Student: The target is a type VI secretion protein from Pseudomonadota, with this sequence: MAVGVACSSVSPNQRVADETLQAAHVSYTAGDYSRTIQLLRDSSEIETSDRRTRVEAHKLMAFSYCVIGRITLCRVEFERVLQLDPHFELSTAEKGHPIWGPAFEAARKHVASS

The starting binder is a nanobody, numbered sequentially rather than by an antibody scheme: EVQLVESGGGLVQPGGSLRLSCAASDYTFSTYDMGWYRQAPGKGREFVAAILVSGFTSYADSVKGRFTISRDNSKNTVYLQMNSLRAEDTAVYYCAALHVLGGSDPYWGQGTQVTVSS

Where does it sit?

Tutor: On a mostly helical surface that includes a loop bearing target H97 and P98. All structures and binding outcomes here are computed, not measured. The binder's CDR1 meets target H97, CDR2 covers target Y33, V67 and I99, and CDR3 reaches target H25, Y28, A93, H97 and W100.

Student: What does S54D/F56V/G102F do to the strength of the complex?

Tutor: It is predicted to weaken it. In the starting design, our baseline, binder S54 lies against target Y33 and hydrogen-bonds to the target V67 backbone. Binder F56 grazes target G69 and I99, while G102 has no steady partner. The variant cannot be placed reliably, so its contacts are unknown.

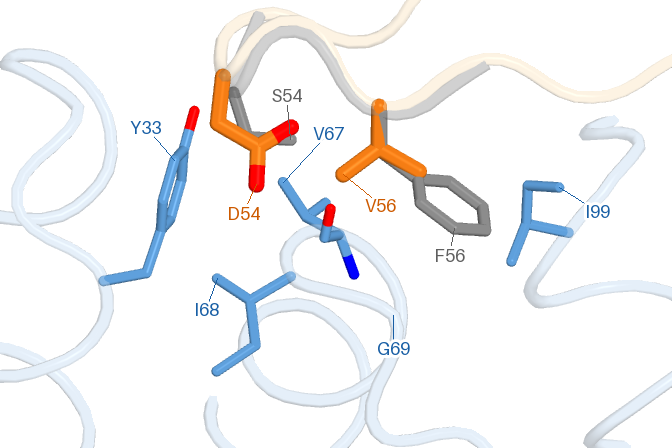
S54D and F56V overlaid on the baseline pose near target Y33, V67 and I99, with old side chains gray, new ones orange and target residues blue. Throughout, dashed lines are the polar contacts of just the one model drawn; the description keeps to bonds found in a majority of the models.

Student: Is binding tighter, looser or the same with F56G/L98K/D105S?

Tutor: Looser, by prediction, with no dependable pose. In the baseline's CDR3, L98 rests against target H97 and D105 skims target A93. Lysine may bring an unwelcome charge to that leucine's place, but its effect isn't isolated.

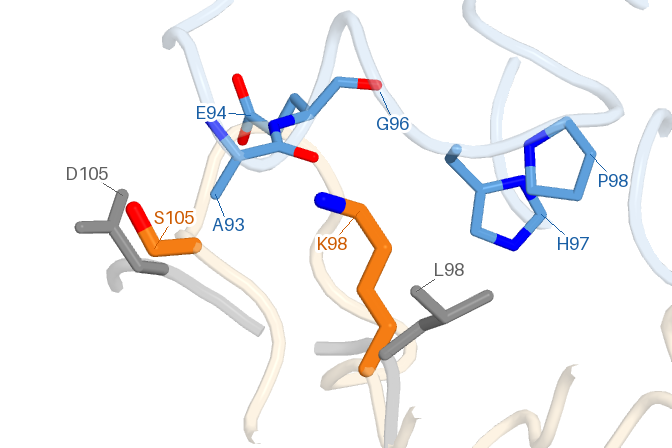
L98K and D105S on the baseline pose, near target A93 and H97.

Student: How does D33Y/L98G/L101I affect the bound state?

Tutor: The modelled complex is destabilised, and its geometry uncertain. Binder D33 in CDR1 originally hydrogen-bonds to target H97, and binder L101 leans on target Y28 and H25. Changing both D33 and L98 plausibly leaves that loop histidine poorly held.

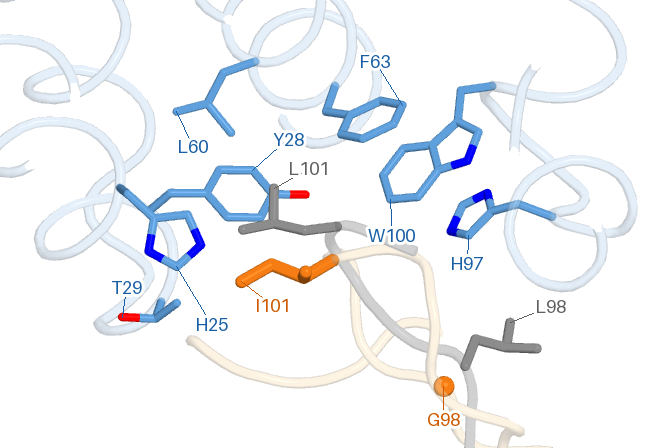
L101I and L98G near target H25, Y28 and H97.

Student: Is D33G predicted to bind more strongly?

Tutor: No, the prediction is weaker binding, without a clear pose. Glycine has no side chain to hydrogen-bond with target H97, which suggests that this bond anchors the binder.

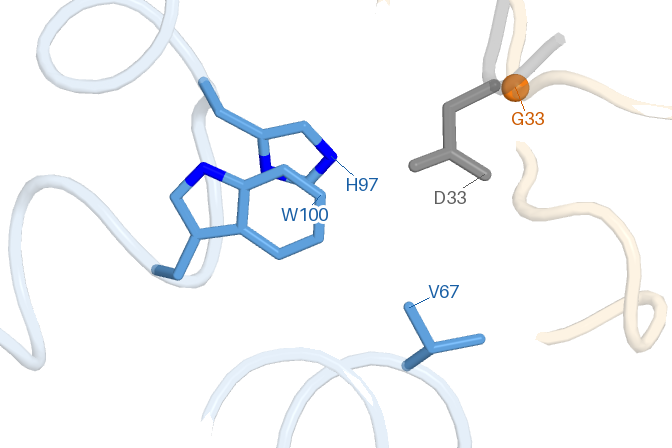
D33G on the baseline pose, near target H97.

Student: If L52S were built, would it beat the baseline?

Tutor: Probably not; they are expected to be even. Binder L52 in CDR2 nestles against target V67 and I99. Serine loses I99 but keeps V67 and hydrogen-bonds to its backbone, perhaps an even trade. The baseline keeps leucine.

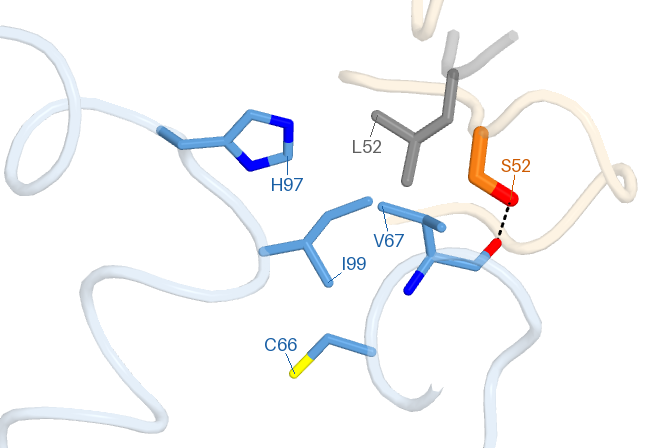
L52S near target V67 and I99.

Student: With L101A, would the binder hold on more firmly?

Tutor: No, about as firmly in the prediction, so it isn't adopted. Alanine keeps target H25 and exchanges target Y28 for L60. A large side chain seems dispensable at this CDR3 position.

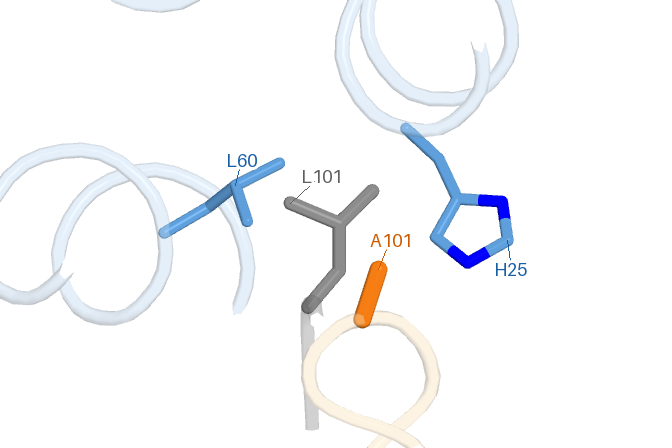
L101A near target H25 and L60, with the old binder overlaid on the new pose.

Student: What does G102N/G103A/P106Y do to the complex?

Tutor: It weakens predicted binding and leaves the placement unresolved. Neither CDR3 glycine steadily contacts the target, while binder P106 sits against target A93. Replacing glycines and proline could reshape the loop.

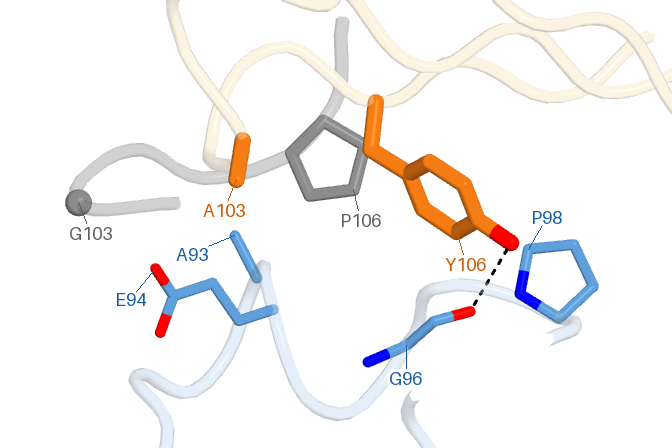
P106Y and G103A near target A93, E94 and G96.

Student: What is the verdict on D33S/V100A/S104N?

Tutor: Looser binding is expected, and no trustworthy pose emerges. The aspartate that bonds to target H97 goes, and binder V100, which nestles against target Y28 and W100, shrinks. Binder S104 only brushes target A93, so the first two are likelier causes.

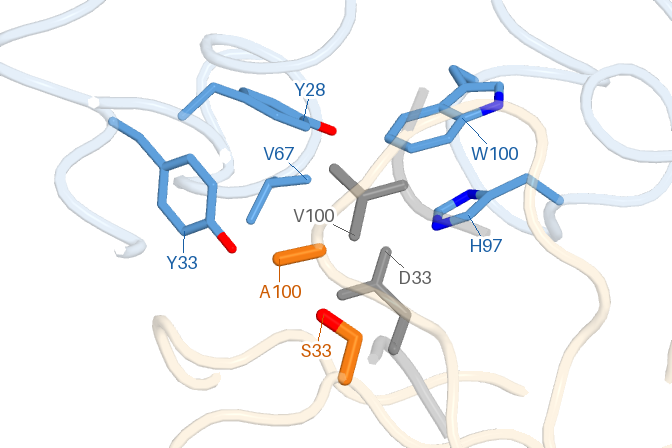
V100A and D33S near target Y28, H97 and W100.

Student: How would you characterise the impact of D33S alone?

Tutor: The computed bound state is destabilised, with no settled arrangement. Serine can hydrogen-bond, but it is shorter than aspartate and uncharged, so target H97 may need that reach, that charge or both.

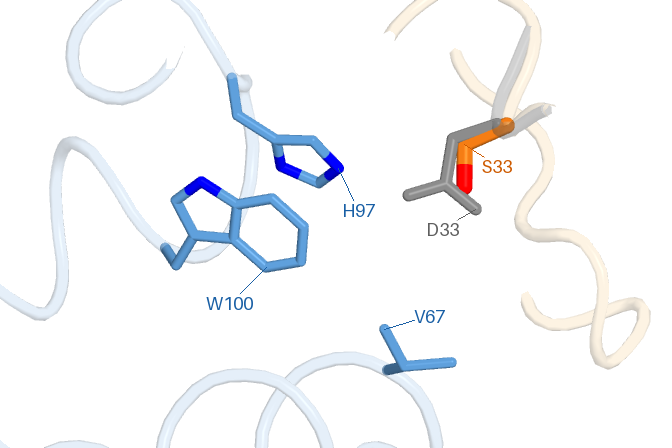
D33S on the baseline pose, near target H97.

Student: Does S54D/F56A/G102R bind more strongly?

Tutor: No, it is predicted to bind more weakly, and its contacts are uncertain. Aspartate may be a poor substitute for the serine bonded to the target V67 backbone. However, losing the binder's F56 ring or adding arginine at its uncontacted G102 could also matter.

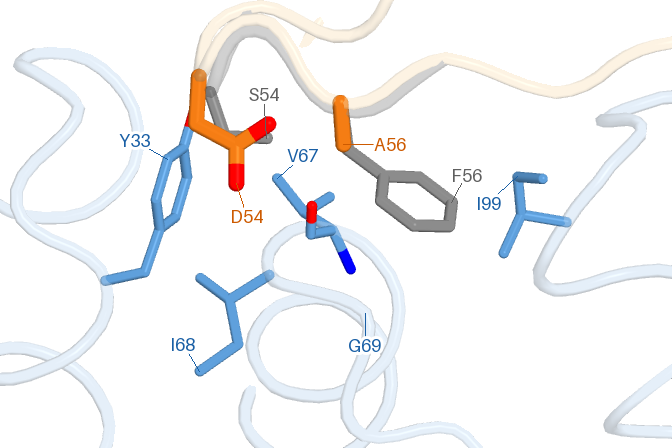
S54D and F56A on the baseline pose, near target Y33, V67 and G69.

Student: Would D33E/L98V/G103S outdo the baseline?

Tutor: Probably not; it is expected to fall short and has no reliable pose. Two partners of target H97 change, along with a glycine lacking steady contacts. Glutamate keeps the charge but is longer, and valine is shorter than leucine, so either could spoil the fit.

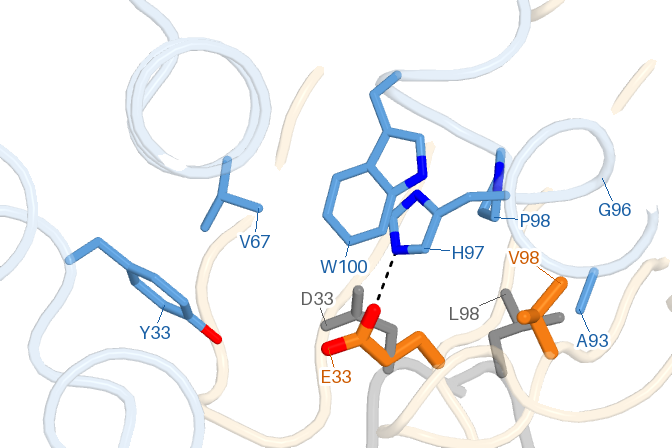
L98V and D33E near target G96, H97 and P98.

Student: Would S54W give a firmer hold?

Tutor: No, a less firm one is predicted, with the binder's position unclear. Tryptophan probably crowds the spot where serine fits beside target Y33 and bonds to the V67 backbone.

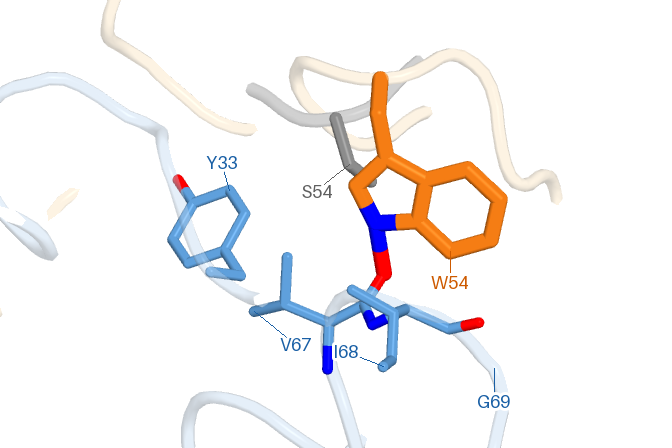
S54W near target Y33, V67 and I68.

Student: What does T31A/S54F/D105N do to binding strength?

Tutor: It lowers it in the prediction, and no convincing pose results. Binder T31 and D105 only graze target T29 and A93, respectively. Another bulky ring replacing S54 is the natural suspect, though it isn't isolated here.

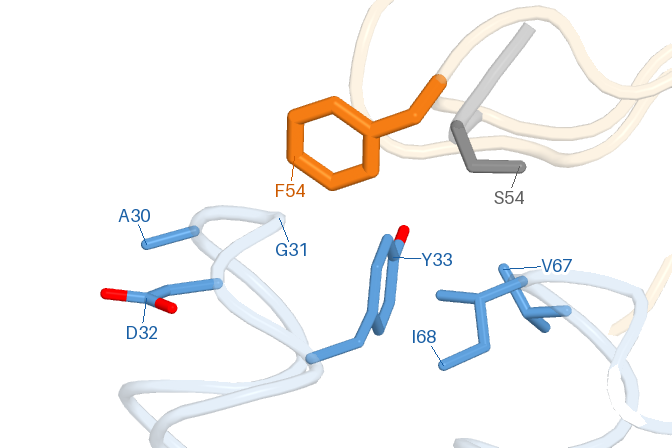
S54F on the baseline pose, near target Y33, V67 and I68.

Student: Tighter, looser or the same for V100R/L101F/S104G?

Tutor: Looser, as modelled, with the new contacts undetermined. Binder V100 and L101 originally share target Y28, and S104 lightly meets target A93. Arginine and phenylalanine may overfill that aromatic patch, while glycine could slacken the loop.

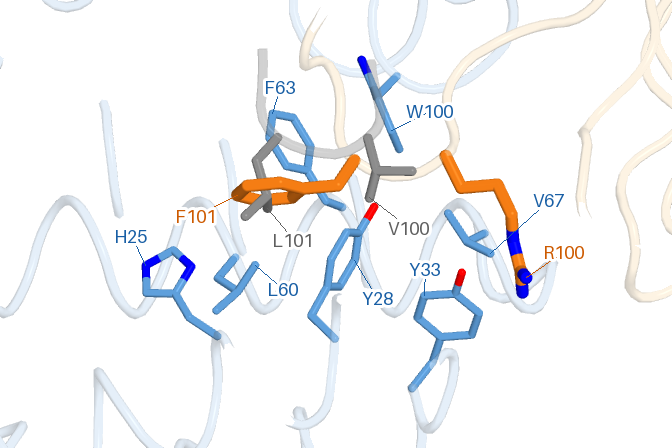
L101F and V100R near target H25, Y28 and W100.

Student: What is the impact of L98F on the bound state?

Tutor: It is predicted to be greatly stabilised, and this variant becomes the baseline. Leucine contacts only target H97, whereas phenylalanine spreads across target G96, H97 and P98. Its broad, flat ring probably covers this stretch better. The pose also shifts, and binder L101 loses target H25.

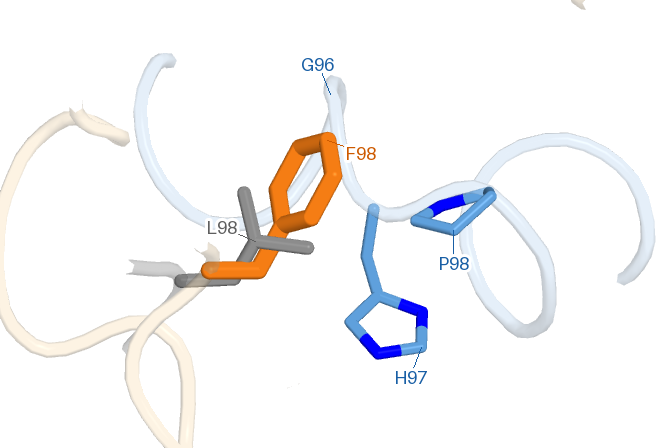
L98F near target G96, H97 and P98.

Student: Is F56Y predicted to bind more strongly than this baseline?

Tutor: No, it is predicted to bind more weakly, so the baseline stands. In the shifted pose, binder F56 lies against target G69, I71 and I99, and tyrosine does likewise. The contacts don't explain the drop.

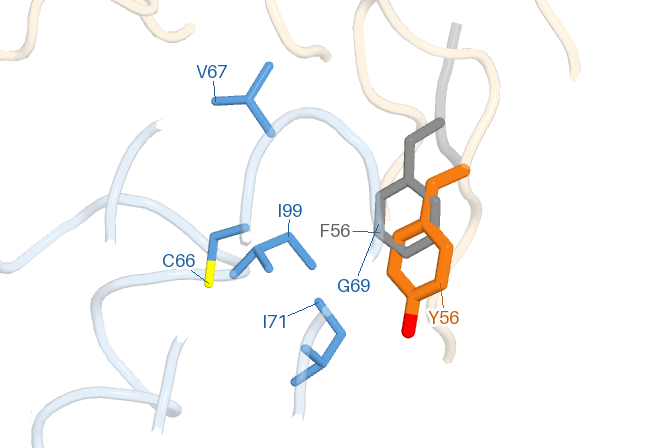
F56Y near target G69, I71 and I99.

Student: If L52M/F56Y/S104T were built, would it beat the baseline?

Tutor: Most likely, yes; predicted binding improves, and all three mutations are kept. Methionine retains target V67, H97 and I99, which leucine contacts in this baseline. Tyrosine adds target I68, and threonine, like serine, just brushes target A93. Flexible methionine may help the tyrosine settle, but no single mutation can take the credit, and F56Y alone is unfavourable.

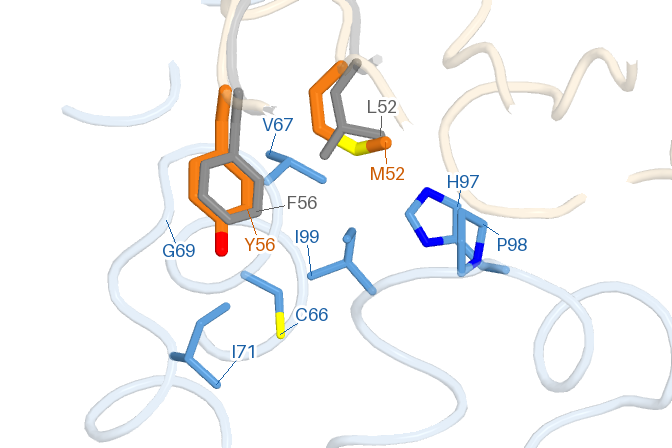
F56Y and L52M near target V67, I71, H97 and I99.

Student: Which design is best overall?

Tutor: The one carrying L52M/F56Y/L98F/S104T, which has a confidently modelled interface and is predicted to bind far better than the start: EVQLVESGGGLVQPGGSLRLSCAASDYTFSTYDMGWYRQAPGKGREFVAAIMVSGYTSYADSVKGRFTISRDNSKNTVYLQMNSLRAEDTAVYYCAAFHVLGGTDPYWGQGTQVTVSS

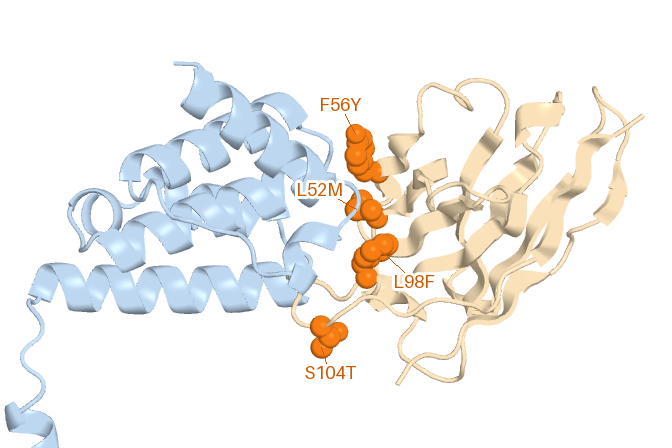
The final complex, with the target pale blue, the binder pale orange and the side chains of L52M/F56Y/L98F/S104T as orange spheres.

Student: So what does this target want from a binder?

Tutor: The predictions favour a close grip around target H97 and P98. Binder D33 supplies the hydrogen bond, F98 supplies a broad aromatic face, and F47 and A50 rest against the proline.

They also favour a small, polar serine at binder position 54, bonded to the target V67 backbone. Nearby, binder M52 and Y56 cover the hydrophobic patch of target V67, I68, I71 and I99, although that tyrosine is favoured only alongside L52M/S104T. Binder L101 contacts target Y28, but in the starting design it tolerates alanine, just as position 52 tolerates serine.

The predictions argue against replacing binder D33 or putting a bulky ring at 54. More tentatively, since these mutations appear only in combinations, they disfavour aspartate at 54, small or charged residues at 98, and replacing the CDR3 glycines.